# A nanobody against the helical face of flea UXT

A lone histidine sits on the helical surface that this nanobody was modelled against, its ring able to stack, donate a hydrogen bond or accept one. Around it lie lysines, leucines, a valine and tyrosines. The target is the putative transcriptional regulator UXT from fleas (Pulicidae), or possibly one domain of it. All structures and binding outcomes described here came from computational prediction, and none was measured.

Target sequence: MASETKEKVAACEIYINDVLRESLKAIEECLMKVNQEITEYIELKHSLEHIQNEPNGPFKSQMDIGCGFHIQTKVEDVSKVLINIGLDIYLEFTIPEALKFLDNRIKKLTEHTTKLRDKSAKTKAHIKLLLVYIGQMEKF

Starting nanobody: QVQLVESGGGLVQAGGSLRLSCAASGSTSGIIAMGWYRQAPGKQRELVAAIWSDGWTYYADSVKGRFTLSRDNAKNTVYLQMNSLKPEDTAVYYCNVWPSNDYWGQGTQVTVSS

Predicted starting complex, target first:
């Protein structure tokens, strides 16, 4: 009985450390990377929304024809963005296209974080289950 | 594969009682422990009670003396009798088994009104 109890405790400790904690570490590392990517996309989205809302549309006054045309041309030249869509692959988007892409991408990544957080909670729950058992078995 | 079905949740007044059931089906021969967890909105999932194959039971301090866990091995079912319920017991209650490969039930809502 005592040696069988020691074997059960050792097996639980090995499982906690080699399986559950390693899985938890991998999940948390993935969460950190996905949350960072979400943050970067949100920041890009806010920047693009700011650019889209700038009152820098074409000038229509007589005095603005030459200078206004130059200003309008610069805005159109910088009205497209390159977005890393993964694996260092960049695609060119107009501002409206970029906002739509970012909304969809943020949504997908957020759904992924929800699944990862659920899996993390389940892993922590199993660690707790085994820890309370070990604590009982180690009472003297 | 193990499938878990929780039932018995509902709305009850403070001081009342509920009995939750967790029925396990499928490949149940390797189950060593069965447990109840709960998760209130905005809180982490916490272990409430568990029973191991050697008969040892665990209860969280917040539920000791009010909740009783029992097992019907013939039905592969674990029951959680919850007495003297408090509004703080309001949560979704989940059943789980160990060794785990994500054998979680869908949960059953318990709401305790004051």
């Amino acid at each position: 009985m005592a040696s069988e109890t020691k074997e059960k405790v050792a097996a639980c400790e090995i499982y906690i450390n080699d399986v559950l904690r390693e899985s938890l570490k991998a999940i948390e590392e993935c969460l950190m990377k996905v949350n960072q990517e979400i943050t970067e996309y949100i920041e890009l989205k806010h920047s693009l929304e700011h650019i889209q809302n700038e009152p820098n549309g074409p000038f229509k006054s007589q005095m603005d024809i030459g200078c206004g045309f130059h200003i309008q041309t610069k805005v159109e030249d910088v009205s497209k963005v390159l977005i890393n869509i993964g694996l260092d692959i960049y695609l060119e988007f107009t501002i409206p296209e970029a906002l739509k892409f970012l909304d969809n991408r943020i949504k997908k990544l957020t759904e992924h974080t929800t699944k990862l957080r659920d899996k993390s909670a389940k892993t922590k729950a199993h660690i707790k289950l085994l820890l309370v058992y070990i604590g009982q078995m180690e009472k003297f | 594969q193990v499938q878990l079905v929780e039932s018995g949740g509902g709305l009850v007044q403070a001081g009342g009682s509920l009995r939750l059931s967790c029925a396990a089906s499928g490949s149940t021969s390797g189950i060593i422990a069965m447990g109840w967890y709960r998760q209130a909105p905005g809180k982490q999932r916490e272990l409430v009670a568990a029973i191991w194959s050697d008969g040892w039971t665990y209860y969280a301090d917040s539920v000791k003396g009010r909740f009783t866990l029992s097992r019907d091995n013939a039905k592969n079912t674990v029951y959680l009798q919850m007495n003297s319920l408090k509004p703080e017991d309001t949560a979704v209650y989940y059943c789980n088994v160990w060794p785990s490969n994500d054998y979680w039930g869908q949960g059953t809502q318990v709401t305790v009104s004051s």

Residues are numbered sequentially along each chain, without an antibody numbering scheme. In the starting model, the binder's CDR2 covered target Leu129, Val132, Tyr133 and Gln136, while CDR3 met His126, Leu130 and Tyr15. Framework residues lay along the helix from target Asp118 to Leu129. Each trial changed the best design so far, called the template, and was compared with it.

## Ala33Gly and Tyr58Trp

Binder Ala33 in CDR1 grazed target Leu129, and Tyr58 in CDR2 rested on Val132. With both changed, predicted binding was weaker, and the pair was dropped. The variant had no reliable pose. Glycine may have loosened the loop, or tryptophan may have been too bulky, but the effects could not be separated.

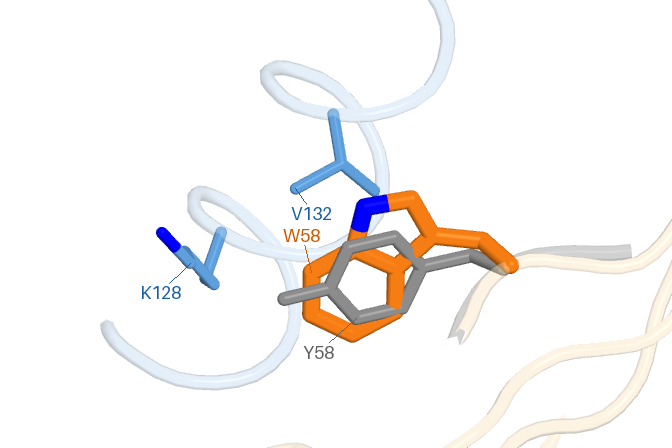
Tyr58Trp overlaid on the template's pose near target Lys128 and Val132, with the old side chain gray, the new one orange and target residues blue. Dashes in these pictures mark polar contacts in a single prediction; the description keeps to bonds found in a majority of the models.

## Asp102Leu

Asp102 in CDR3 lay at the fringe of target Lys122. Computed binding went down with leucine, so aspartate stayed. No dependable pose emerged, although losing a negative charge near a lysine is a plausible cost.

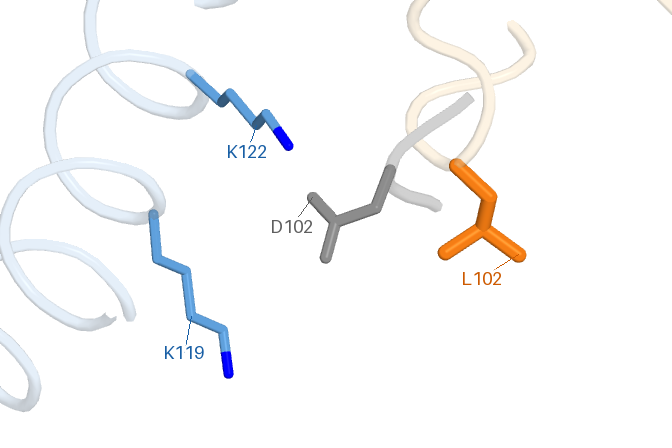
Asp102Leu with target Lys119 and Lys122.

## Asp54Tyr and Val97Thr

Asp54 in CDR2 formed a hydrogen bond with target Tyr133, whereas Val97 in CDR3 had no lasting contact. The changes were predicted to impair binding and were discarded. The variant's placement was uncertain. Tyrosine may have been too long to preserve the hydrogen bond, though Thr97 could also have contributed.

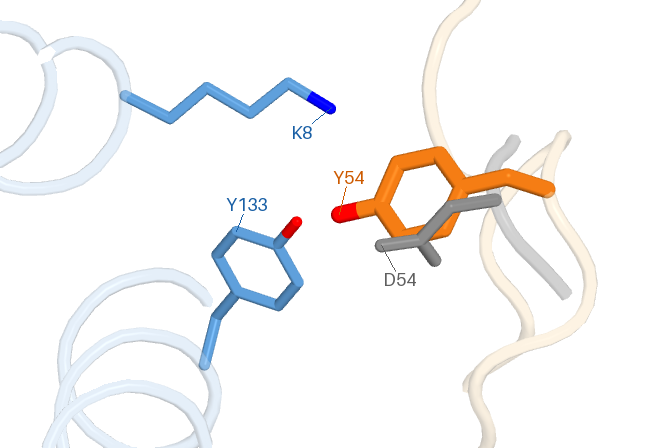
Asp54Tyr superposed on the template's pose, with target Lys8 and Tyr133.

## Asn96Leu and Tyr103His

Both changes fell in CDR3, where Asn96 hydrogen-bonded to target His126 and Tyr103 made no consistent contact. Predicted binding was stronger, and this variant became the template.

Leu96 packed against target Lys122, Ala125 and His126, while His103 only brushed Lys122. Binder Trp98 gained contact with His126. Binder Trp104 left that histidine, packed on target Asp118 and hydrogen-bonded to its backbone. Covering an alanine, a ring face and the hydrocarbon stem of a lysine may have been worth more than the lost hydrogen bond, but neither change was tested alone.

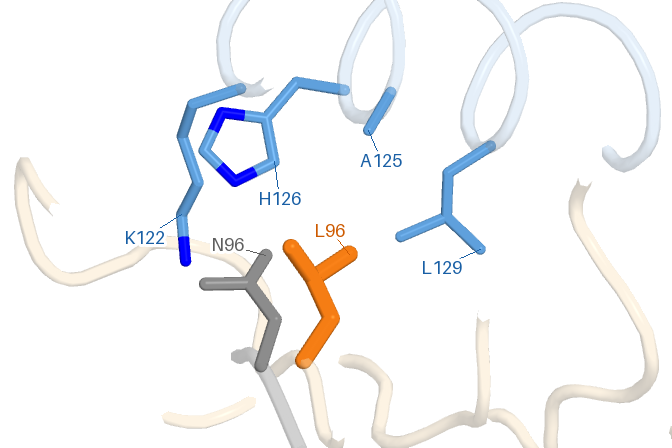
Asn96Leu among target Lys122, Ala125, His126 and Leu129.

## Trp56Phe and Trp98Phe

Trp56 in CDR2 lay across target Val132, Tyr133 and Gln136. Trp98 in CDR3 touched Tyr15, His126, Leu129 and Leu130. Computed binding was about the same with two phenylalanines, and the template was retained.

Phe56 gave up Val132 and Phe98 gave up Leu129, each keeping its other partners. Binder Leu96 also lost Lys122, and Trp104 lost Asp118. Smaller rings apparently sufficed, although opposing effects could have cancelled.

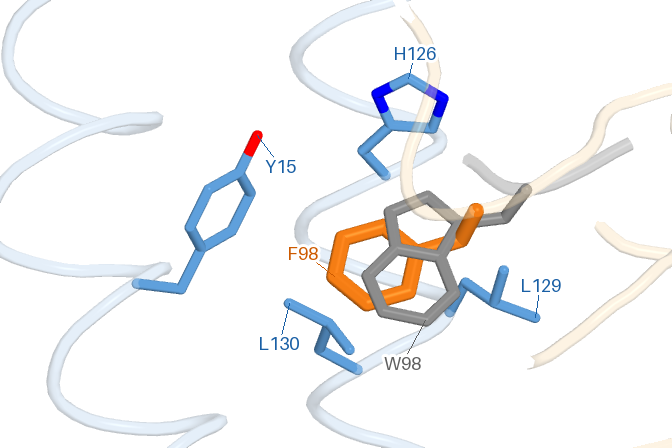
Trp98Phe with target Tyr15, His126, Leu129 and Leu130.

## Ala50Gly

Ala50 in CDR2 made only glancing contact with target Leu129. Removing its methyl group left predicted binding far weaker, and alanine was kept. The model found no convincing pose. So faint a contact hardly explains the loss, but glycine may have destabilized the strand supporting CDR2.

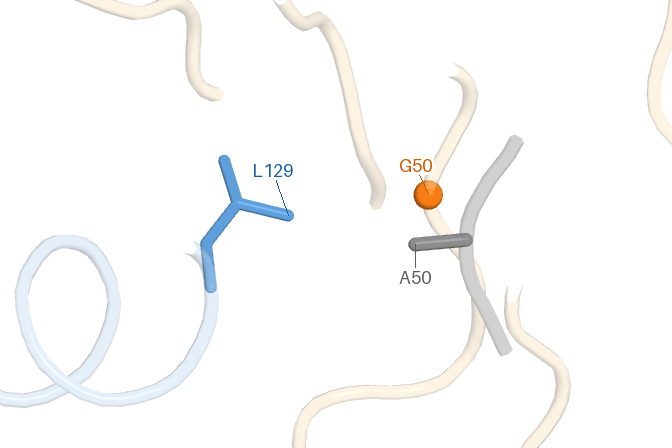
Ala50Gly beside target Leu129.

## Ser29Phe

Ser29 in CDR1 had no persistent contact with the target. The phenylalanine variant was inferior by the computed score and was set aside. Its pose was uncertain, and the contacts offer no explanation.

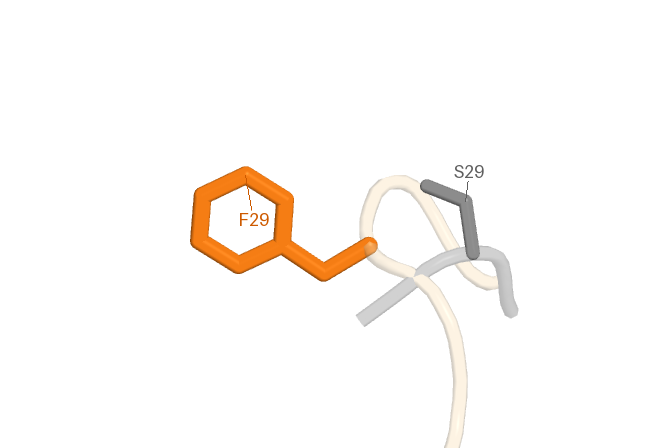
Ser29Phe laid onto the template's pose, with no target residue near enough to be drawn.

## Trp56Phe and Ser100Asp

Trp56 still covered target Val132, Tyr133 and Gln136, while Ser100 in CDR3 now only skimmed Lys122 and His126. Computed binding went up, and both changes entered the template.

Asp100 formed a salt bridge with target Lys122 and packed against His126. Phe56 held Val132 and Gln136 but released Tyr133. In the framework, Tyr37 gained packing on target Ala121 and lost a hydrogen bond to the Ala125 backbone. Because Trp56Phe had earlier been part of a neutral pair, the new charge pairing is the likelier source of the gain, though this was not isolated.

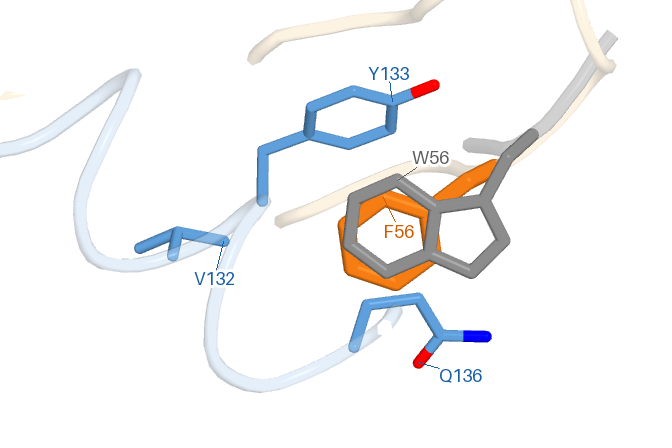
Trp56Phe with target Val132, Tyr133 and Gln136.

## Phe56Asn and Trp98Val

Phe56 rested on target Val132 and Gln136, and Trp98 on His126, Leu129 and Leu130. Replacing both rings gave weaker predicted binding, so the template stood.

The pose shifted. Val98 kept those partners, but Asn56 left its own for target Met137, and the backbone of binder Thr57 hydrogen-bonded to Gln136. Binder Tyr37 and Arg45 both lost Ala121. A small amide probably covered Val132 poorly, although valine's share of the loss is unknown.

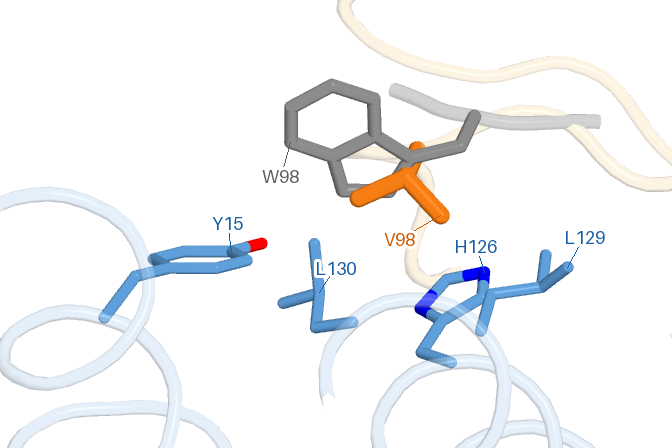
Trp98Val with target Tyr15, His126, Leu129 and Leu130.

## Asp54Val and Phe56Thr

Asp54 supplied the hydrogen bond to target Tyr133, and Phe56 the packing on Val132 and Gln136. Computed binding fell sharply, and neither change was kept. The variant could not be placed reliably. Valine's side chain cannot hydrogen-bond and threonine offers little surface, so CDR2 may have lost two supports at once.

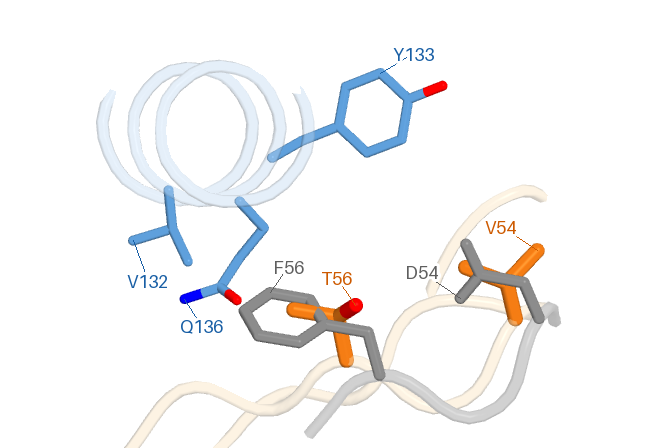
Phe56Thr and Asp54Val with target Val132, Tyr133 and Gln136.

## Trp52Tyr and Tyr58Asp

Trp52 in CDR2 spanned target Leu129, Val132 and Tyr133, and Tyr58 also lay on Val132. The pair was predicted to impair binding severely and was abandoned. No credible pose remained. A smaller ring and a charged group probably suited this hydrophobic patch poorly, but either could have dominated.

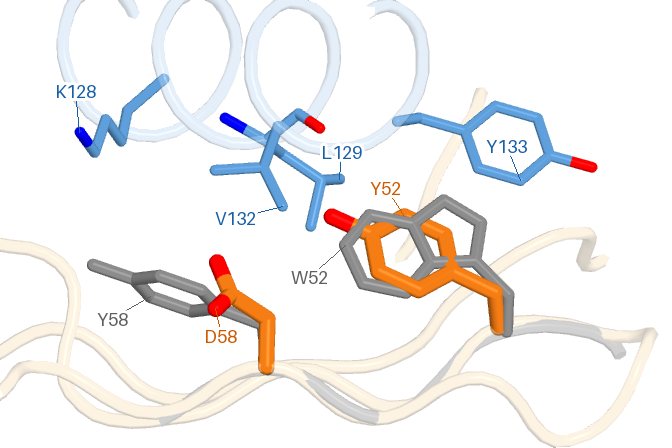
Trp52Tyr and Tyr58Asp overlaid on the template's pose, with target Lys128, Leu129, Val132 and Tyr133.

## Phe56Ala

This trial removed only the ring that packed on target Val132 and Gln136. Predicted binding was much weaker, and Phe56 stayed. Although the variant had no trustworthy pose, the single change suggests that a broad side chain was needed here. That fits the tolerance of both tryptophan and phenylalanine, and the losses in the pairs containing asparagine or threonine.

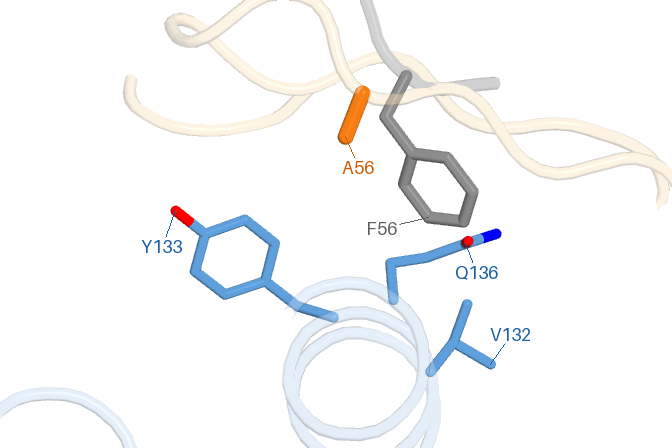
Phe56Ala with target Val132, Tyr133 and Gln136.

## Asp100Glu

Asp100 paired with target Lys122 and leaned on His126. With the side chain one methylene longer, computed binding went down, and aspartate was retained.

Glu100 still touched His126 but made no salt bridge. A new hydrogen bond from the backbone of binder Asp102 to Lys122 evidently did not compensate, and Tyr37 and Arg45 lost contact with Ala121. Since the charge was unchanged, the extra length probably misplaced the carboxylate.

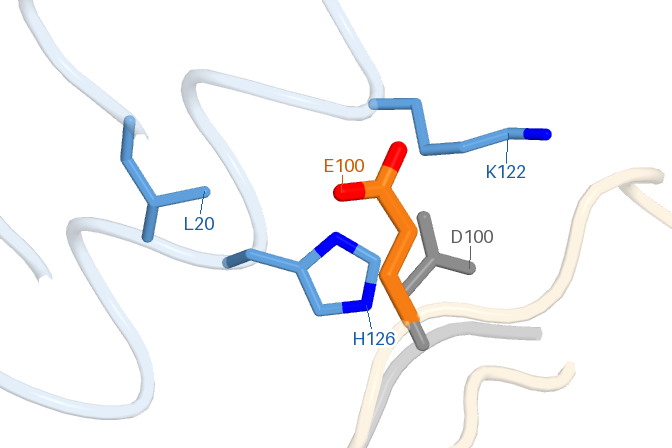
Asp100Glu with target Leu20, Lys122 and His126.

## Trp52Ile and Phe56Ser

Between them, Trp52 and Phe56 covered target Leu129, Val132, Tyr133 and Gln136. The variant was far inferior in predicted binding and was not carried forward. It yielded no well-defined pose. Given the alanine result, serine at position 56 might have caused the loss by itself, so the trial said little about isoleucine.

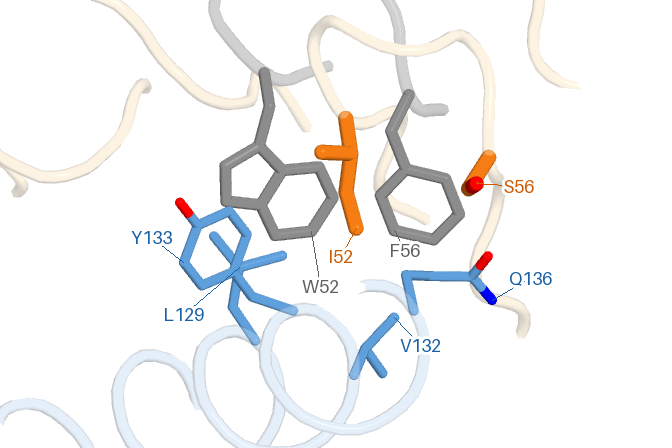
Trp52Ile and Phe56Ser with target Leu129, Val132, Tyr133 and Gln136.

## Trp98His

Trp98 packed against target His126, Leu129 and Leu130. Histidine in its place was predicted to improve binding greatly, and the variant became the template.

His98 packed on target Tyr15, His126 and Leu130 and formed a hydrogen bond with His126, while the backbone of binder Val97 lost its bond to that residue. Binder Leu96 took up contact with Leu129. Binder Pro99 settled against Tyr15, and the Asp100 backbone hydrogen-bonded to the same tyrosine. A compact polar ring probably let the loop seat more closely while giving His126 a side-chain partner, a combination that tryptophan, phenylalanine and valine had not provided.

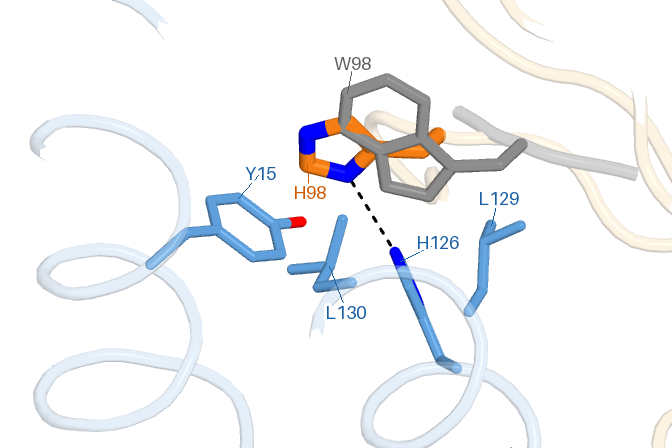
Trp98His with target Tyr15, His126, Leu129 and Leu130.

## The resulting design

The best design carried Trp56Phe, Asn96Leu, Trp98His, Ser100Asp and Tyr103His. Its predicted binding was far stronger than that of the starting nanobody, although the interface was modelled with only moderate confidence.

Final nanobody: QVQLVESGGGLVQAGGSLRLSCAASGSTSGIIAMGWYRQAPGKQRELVAAIWSDGFTYYADSVKGRFTLSRDNAKNTVYLQMNSLKPEDTAVYYCLVHPDNDHWGQGTQVTVSS

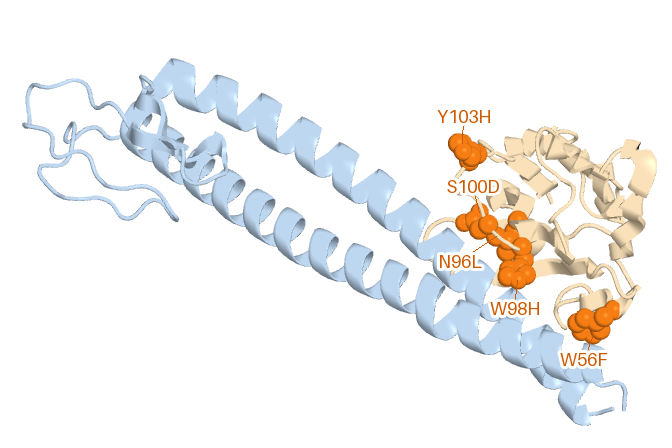
The whole final complex, with the target pale blue, the binder pale orange and the side chains that differ from the start as orange spheres.

## What this target wants from a binder

Around target His126, the predictions favored a closely fitted CDR3. Histidine at binder position 98 had the clearest support, both packing and hydrogen-bonding there. Aspartate at 100 reached target Lys122 where glutamate did not. Leucine at 96, adopted together with His103, covered Lys122, Ala125, His126 and Leu129.

Over target Leu129, Val132, Tyr133 and Gln136, the predictions favored an aromatic CDR2, with a broad ring at binder position 56. Trp52, Tyr58 and the Asp54 hydrogen bond to Tyr133 also appeared worth keeping, though they were changed only in pairs. Framework Tyr37, Arg45 and Leu47 completed the interface but were never varied, and Arg45 ended near the like charge of target Lys124.

The predictions disfavored small side chains at binder position 56, glycine at 50, leucine at 102 and phenylalanine at 29. The last three replaced residues that touched the target faintly or not at all, so a marginal position should not be assumed free to change.